Loops make up much of this site on a bacterial ester cyclase, and a binder has to pay both for holding them still and for stripping water from their side chains and backbone. The problem is to find side chains that repay that cost. Every structure and outcome here is a computer prediction, not a measurement.

Target sequence: MDHAATVRRLYDLLSAGDVDRFGELLADDFVEHEETPGLAPTKEGVKAFFRMYLAAFPDLRMEPEDVLVSGDKAVARVRATGTHQGEFMGIPATGRSVDVQLIDIFRFGDGLVREHWGVIDALAMMQQLGVVPEGPPA

Starting nanobody (VHH): QVKLEESGGGLVQAGGSLRLSCAASGRTDRIFLMGWFRQTPGKERELVAAIMLDNGYTHYADSVKGRFTISRDNAKSTVYLQMNSLKPEDTAVYYCAAMGSHRAFAYWGPGTQVTVSS

Predicted starting complex, target first:
């Protein structure tokens, strides 16, 4: 099984808005380690998260810029873009665009993703949405 | 994994002041941004103020600039909202929120009522 190809397909499916096919690449006992309060750390929880994300950012694009594979794990450096057009995590639509970096780590078993860890440049996202200043005044 | 709890709400006359507190517990070492939102019946929740925990940079909604001050005590994992010159329009449930490296505001408190009477 080509883990890098599976990783790239995950992001292609999310960018296409196809959360159901995205979920087919996850094992039934999938565990999400990136906590989101109110959502279970399961396959269904991750699918629910991305449905919310796509509702808030209908033009979401997730583009892996680098994918590294070692044993049963893959690491992706990902560029995520979108326009904030709906409520997201309590923040009403701002109309602003986001362009941020993520690092995702996947563990594979039997050709499916079984675990995920992830981080996002959340400071950049909040600055781009206008919630936090982009730095010291000039 | 992070729990937020607001306190300090209550009833106050217009022109008065209140100070809200939000204590964070659990894995607070991964939180870098905290803020206050408020919601009135029939309206969407709105951002009031936010503070970067590392450097203290702040952001305020236009409707509260000059009247409200957000501050932090990192040793106590606590954020404060000093609300001065209160108006009846400030009446709302005030929610503390926090953001870690993973998601936008992922952690929310249960809310505390602020009521401003004339």
């Amino acid at each position: 099984m080509d883990h890098a190809a599976t990783v790239r397909r995950l992001y292609d499916l999310l960018s296409a808005g196809d959360v159901d096919r995205f979920g087919e690449l996850l094992a039934d006992d999938f565990v999400e380690h990136e906590e989101t309060p109110g959502l279970a750390p399961t396959k269904e929880g991750v699918k629910a998260f991305f449905r919310m994300y796509l509702a808030a950012f209908p033009d979401l694009r997730m583009e892996p810029e680098d994918v590294l594979v070692s044993g049963d794990k893959a690491v992706a450096r990902v560029r995520a873009t979108g326009t904030h057009q709906g409520e997201f995590m309590g923040i009403p639509a701002t109309g602003r665009s986001v362009d941020v970096q993520l690092i995702d780590i996947f563990r594979f078993g039997d050709g499916l993703v079984r675990e995920h860890w992830g981080v996002i440049d959340a400071l950049a996202m909040m600055q781009q949405l206008g919630v936090v200043p982009e730095g010291p005044p000039a | 994994q992070v729990k937020l709890e607001e306190s300090g709400g209550g009833l106050v006359q217009a022109g008065g002041s209140l100070r809200l507190s939000c204590a964070a517990s659990g894995r607070t070492d991964r939180i870098f941004l905290m803020g206050w939102f408020r919601q009135t019946p029939g309206k969407e929740r709105e951002l009031v103020a936010a503070i970067m925990l590392d450097n203290g940079y702040t952001h305020y909604a236009d409707s509260v600039k000059g009247r409200f001050t957000i501050s932090r005590d990192n040793a106590k994992s606590t954020v404060y909202l000093q609300m001065n010159s209160l108006k009846p329009e400030d009446t709302a449930v005030y929610y503390c929120a926090a953001m870690g490296s993973h998601r936008a505001f992922a952690y929310w408190g249960p809310g505390t009522q602020v009521t401003v009477s004339s």

Residues are numbered sequentially along each chain, not by an antibody scheme. The starting design, which cannot be placed reliably on the target, is the current lead until a trial beats it.

## Trial 1: M52Y

Consider M52Y, in CDR2. It leaves predicted binding about the same. Tyrosine offers a ring and a hydroxyl in place of a flexible chain, but neither version docks convincingly, so there are no contacts to compare. The binder keeps M52.

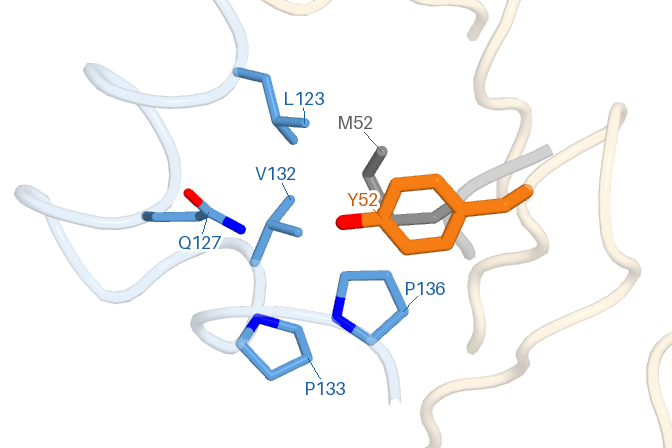
M52Y near target L123, Q127, V132, P133 and P136, with the old side chain in gray, the new one in orange and target residues in blue. In every panel, a dashed line is a polar contact in that particular model; the discussion ignores those that don't recur across predictions.

## Trial 2: M99L

M99L has essentially no effect on predicted binding. Exchanging one nonpolar side chain for another in CDR3 leaves the binder's placement unresolved, and the edit is dropped.

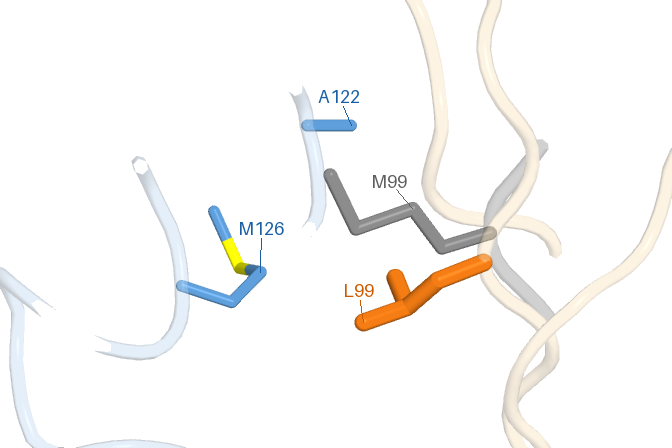
M99L with target A122 and M126.

## Trial 3: S101M+R103D

Modelled binding, given S101M+R103D, stays about level. CDR3 gains a nonpolar side chain and swaps a positive charge for a negative one, yet no dependable binding mode emerges. Neither edit is kept.

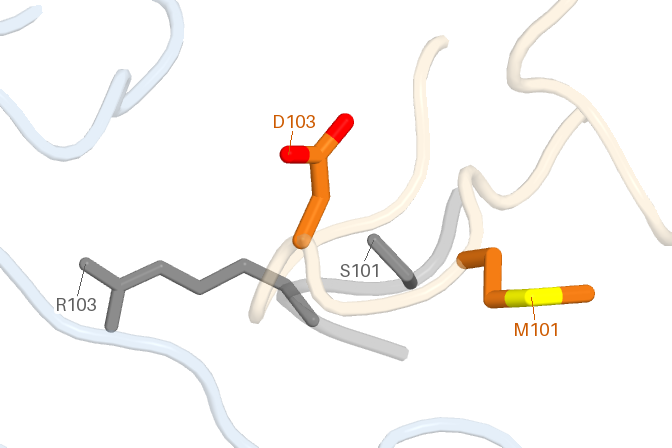
S101M+R103D, with the old binder laid onto the new pose and no target residue close enough to draw.

## Trial 4: G100W+Y107W

Following G100W+Y107W, the binder is expected to hold the target about as well as the current lead does. Two tryptophans add considerable aromatic surface to CDR3 without settling where the binder sits. Both are set aside.

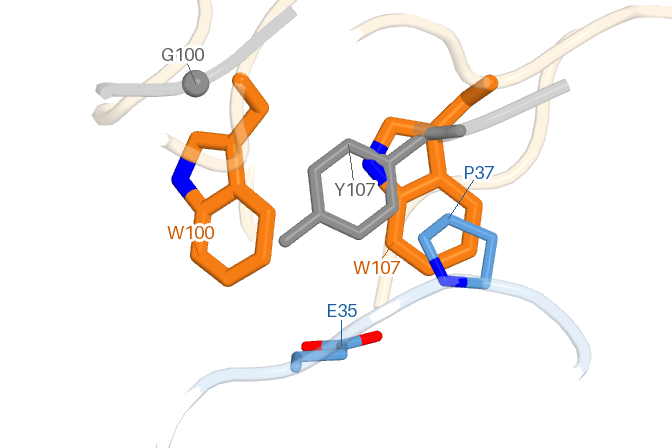
G100W+Y107W with target E35 and P37.

## Trial 5: L33W

The edit under evaluation is L33W, and the result is a tighter predicted binder than the current lead. The complex now has a credible pose, in which the new CDR1 tryptophan rests against target V132. Its broad ring plausibly reaches nonpolar surface that leucine cannot. Since the CDR3 tryptophans bring no such gain, location seems to matter more than added bulk. L33W is carried forward.

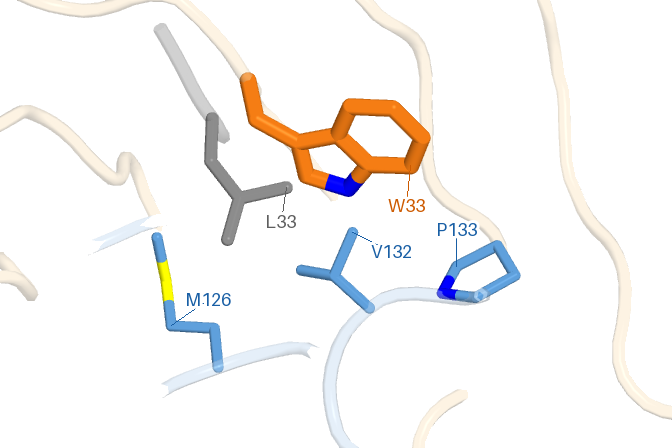
L33W with target M126, V132 and P133.

## Trial 6: H102Y+R103V

Relative to the current lead, H102Y+R103V makes the computed interaction neither clearly stronger nor weaker. In CDR3, H102 only grazes the target, whereas tyrosine lies against target V119 and forms a backbone-to-backbone hydrogen bond with I120. Binder R103 has salt bridges to target E32 and E34, hydrogen bonds to E34 and T36, and contact with F49. Valine retains only packing against E34.

Gains and losses may cancel, or the salt bridges may be worth little once the cost of shedding water is paid. Neither edit is retained.

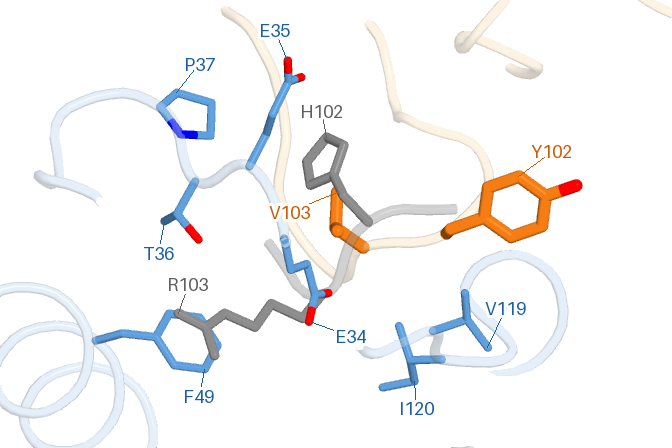
H102Y+R103V with target E34, E35, T36, P37, F49, V119 and I120.

## Trial 7: M52L+F105V

Now take M52L+F105V. The pair helps predicted binding. Binder M52 has no lasting contact, while leucine there meets target V132 and P133. In CDR3, F105 lies against target F88, A122, M125 and M126, and the smaller valine sits instead on T36, P37 and M89. Binder W33 and H102 gain hydrogen bonds to the backbone of target V131 and I120 respectively, though binder R103 loses its salt bridge to target E32.

Compact, branched side chains may let both loops seat better, but the credit cannot be divided. Both edits join the current lead.

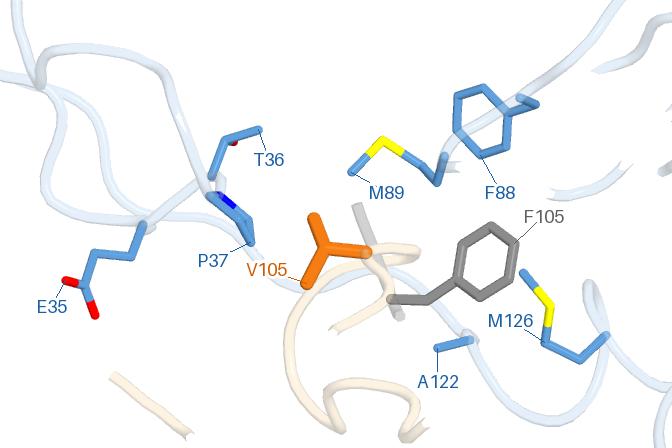
F105V with target E35, T36, P37, F88, M89, A122 and M126.

## Trial 8: Y107D

Y107D greatly weakens predicted binding. At the end of CDR3, Y107 leans on target P37, a favorable pairing of an aromatic ring with proline. With aspartate, the binder no longer has a trustworthy pose. Losing the ring and bringing a charge toward nonpolar surface could each contribute. The tyrosine stays.

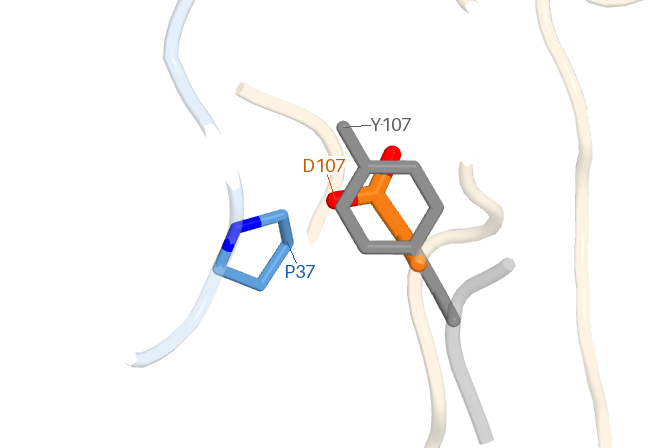
Y107D with target P37.

## Trial 9: M99N

With M99N, predicted binding rises. Binder M99 touches target I91 and M126, whereas asparagine finds no consistent partner, so the local contacts do not explain the gain. The pose shifts, however: binder W33 reaches target M126, binder Y57 reaches target P133, and binder H59 hydrogen-bonds to the backbone of target G130. The hydrogen bonds gained in trial 7 are lost.

The shorter, polar residue may allow a better overall fit. Leucine made no difference here, but that was before the binder had a defined pose. M99N is kept.

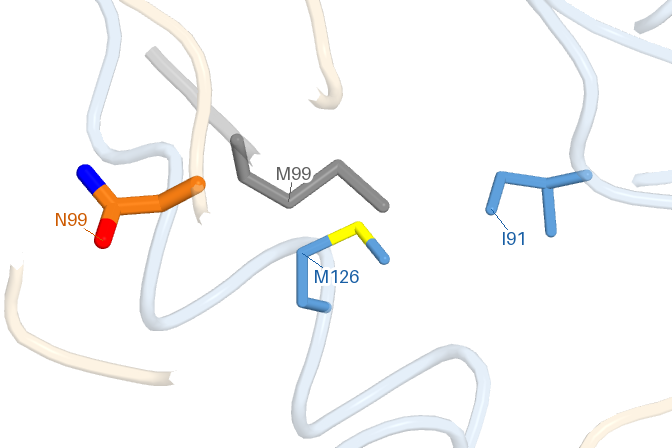
M99N with target I91 and M126.

## Trial 10: A50T+R103S

After A50T+R103S, the binder is predicted to grip the target more tightly. In CDR2, A50 touches target V132, while threonine both packs against target V131 and hydrogen-bonds to its backbone. A methyl and a hydroxyl suit a loop that presents nonpolar side chains beside open peptide groups.

Serine at binder position 103 only skims the target, giving up arginine's salt bridge to E32, hydrogen bond to H116 and packing against E34 and F49. Those target contacts appear dispensable, although serine itself is not shown to help. Both edits go forward.

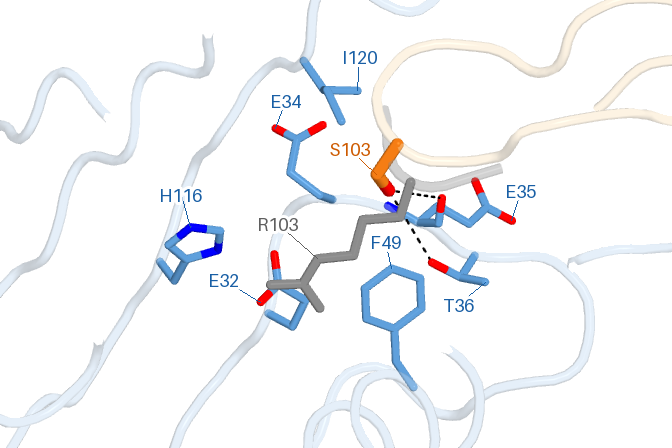
R103S with target E32, E34, E35, T36, F49, H116 and I120.

## Trial 11: W33L+T50A

Under review here is W33L+T50A, which yields a far looser predicted binder than the current lead. Both positions revert to their starting residues, and the binder can no longer be placed with confidence. It gives up the tryptophan spanning target M126, V131 and V132 along with the threonine bonded to the V131 backbone.

Earlier leads dock with binder A50 and none does with L33, which suggests that the tryptophan matters more, though this trial does not separate them. The reversions are discarded.

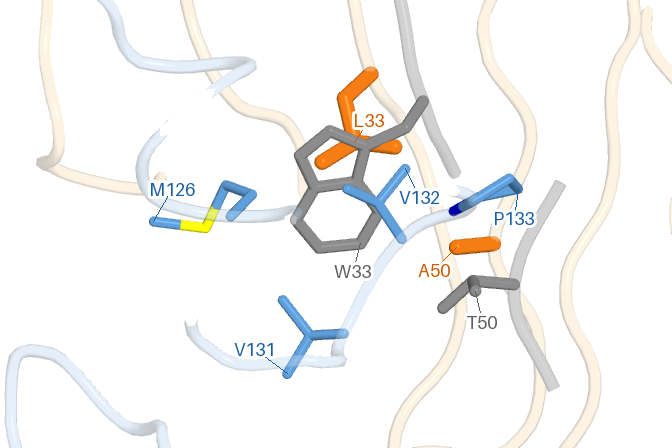
W33L+T50A with target M126, V131, V132 and P133.

## Trial 12: H59W

Turn to H59W. It hurts predicted binding badly. Either residue at this CDR2 position contacts target P133, but only histidine hydrogen-bonds to the backbone of G130. Binder H102 also loses contact with target V119. The larger ring probably cannot put its polar group in the same place, and may disturb the wider fit. The binder keeps H59.

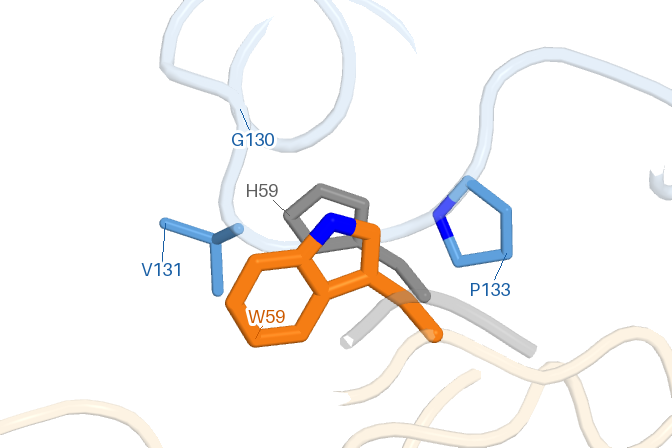
H59W with target G130, V131 and P133.

## Trial 13: A106K

A106K sharply weakens modelled binding. The CDR3 alanine just brushes target M89, and lysine makes fuller contact with target P37. Elsewhere, binder A104 gains target M126, but binder F32 comes off target A122 and L123, and binder V105 off target F88. A long, charged chain seems to unsettle neighboring nonpolar packing by more than its own contact repays. The edit is rejected.

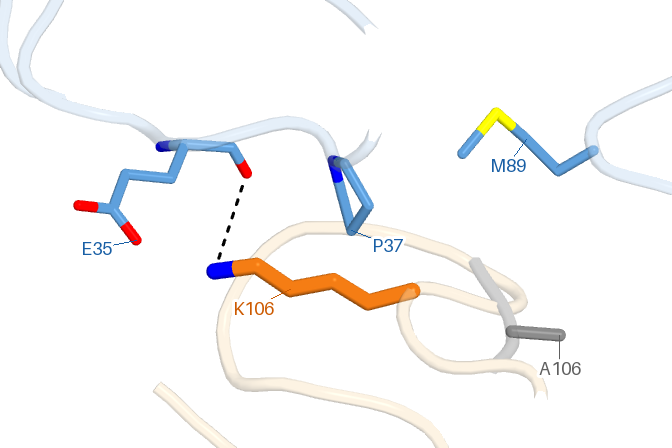
A106K with target E35, P37 and M89.

## Trial 14: Y57F

Given Y57F, computed binding holds roughly steady. The CDR2 tyrosine lies along target P133, G135, P136 and P137, and phenylalanine keeps only P133. Binder H102 also loses target V119. The hydroxyl and the contacts near the target's C-terminus therefore appear to add little, and losing V119 alone is unlikely to explain trial 12. The current lead retains Y57.

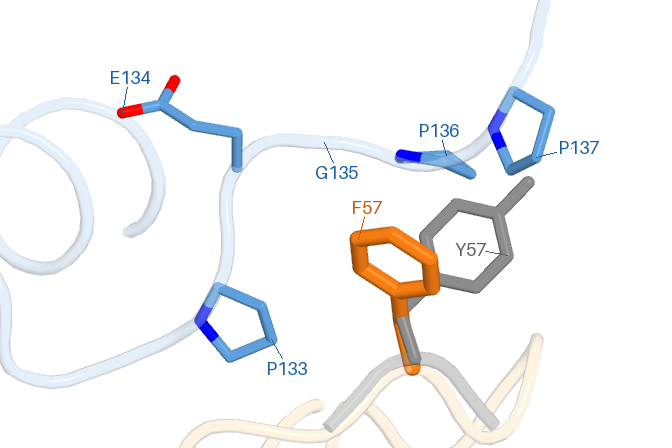
Y57F with target P133, E134, G135, P136 and P137.

## Trial 15: T50M+T58I

Following T50M+T58I, the binder is expected to hold the target far less tightly. Its pose becomes uncertain. Methionine is longer than binder T50 and cannot replace its hydrogen bond to the backbone of target V131. Binder T58 has only glancing contact with target P133 and P137, so position 50 is the likelier cause, but an effect of isoleucine on the shape of CDR2 cannot be excluded. Both threonines stay.

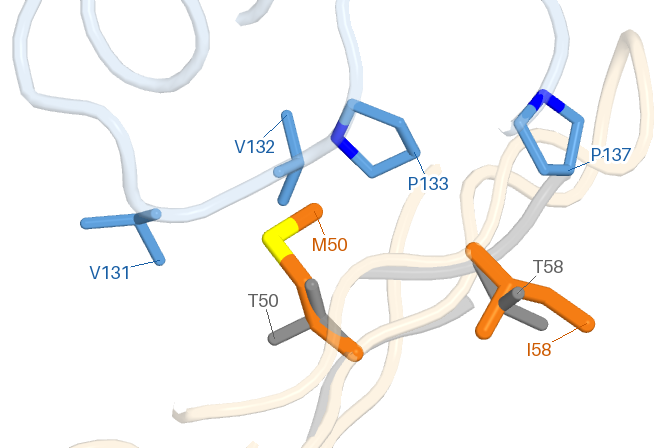
T50M+T58I, with the variant laid onto the earlier design's pose beside target V131, V132, P133 and P137.

## Trial 16: F32L+G100L

The pair being assessed is F32L+G100L, and it gives a tighter predicted binder than the current lead. In CDR1, L32 covers target A122 and L123 as phenylalanine does. In CDR3, L100 lightly touches target A122, where glycine has no stable contact.

More changes nearby. Binder N99 meets target M126, binder A104 meets target F88 as binder V105 leaves it, and binder H102 regains its backbone hydrogen bond with target I120. Replacing glycine may restrain CDR3, and the smaller residue at 32 may give it room, but neither effect is isolated. Both edits are adopted.

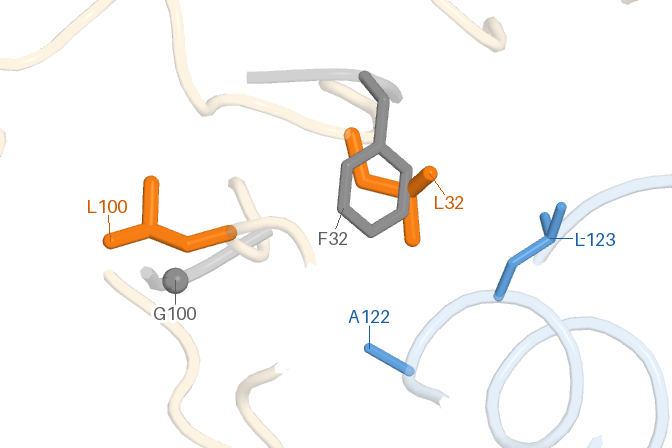
F32L+G100L with target A122 and L123.

## Trial 17: L52F

Compared with the current lead, L52F makes the predicted interaction much weaker. Phenylalanine keeps leucine's contacts with target V132 and P133 and adds L123. However, binder L32 loses target A122, binder N99 loses target M126, and binder H59 loses its hydrogen bond to target G130. The ring may act as a wedge in an already fitted interface, a cost that M52Y could not reveal in the undocked starting design. Leucine stays.

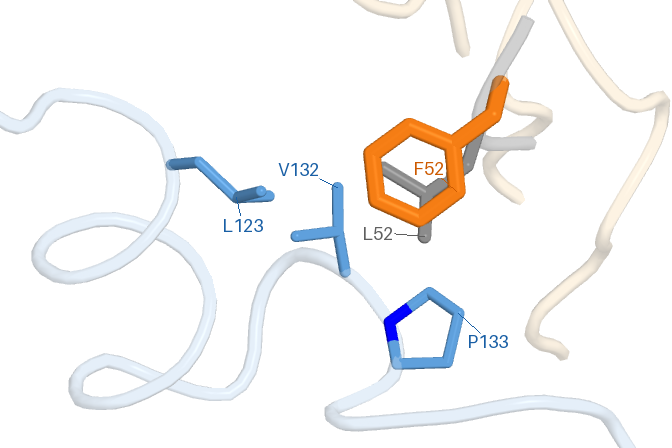
L52F with target L123, V132 and P133.

## What this target wants

The best design comes from trial 16 and carries F32L+L33W+A50T+M52L+M99N+G100L+R103S+F105V. It has a confidently modelled interface and is predicted to bind far better than the start.

Final sequence: QVKLEESGGGLVQAGGSLRLSCAASGRTDRILWMGWFRQTPGKERELVATILLDNGYTHYADSVKGRFTISRDNAKSTVYLQMNSLKPEDTAVYYCAANLSHSAVAYWGPGTQVTVSS

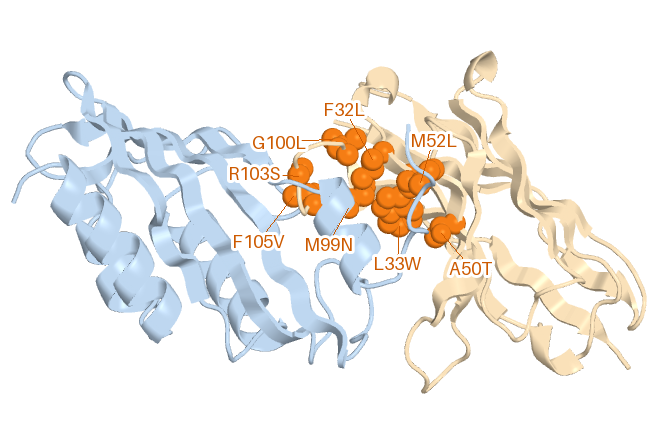
The whole final complex, with the target in pale blue, the binder in pale orange and side chains that differ from the start as orange spheres.

The predictions favor a binder that combines nonpolar packing with hydrogen bonds to the backbone along the target's G130 to P133 loop. Binder W33 has the clearest individual support, spanning target M126, V131 and V132. Around it, the favored binder residues are a medium-sized aliphatic at 52 and modest hydrogen-bonding side chains, threonine at 50 and histidine at 59. Position 57 accepts tyrosine or phenylalanine.

On the rest of the site, the predictions favor binder L32 against the target helix at A122 and L123, binder A104 and V105 against target F88 and M89 respectively, and an aromatic ring at binder 107 against target P37. Binder H102 pairs its backbone with target I120. Within CDR3, asparagine is preferred to methionine at 99, and 103 needs no salt bridge. The evidence for binder L32, T50, L100, S103 and V105 comes only from paired edits.

The predictions argue against aspartate at binder 107, lysine at 106, and extra bulk at 52, 59 and probably 50. A larger side chain can gain a contact of its own while costing its neighbors theirs, so each edit is best judged across the whole interface.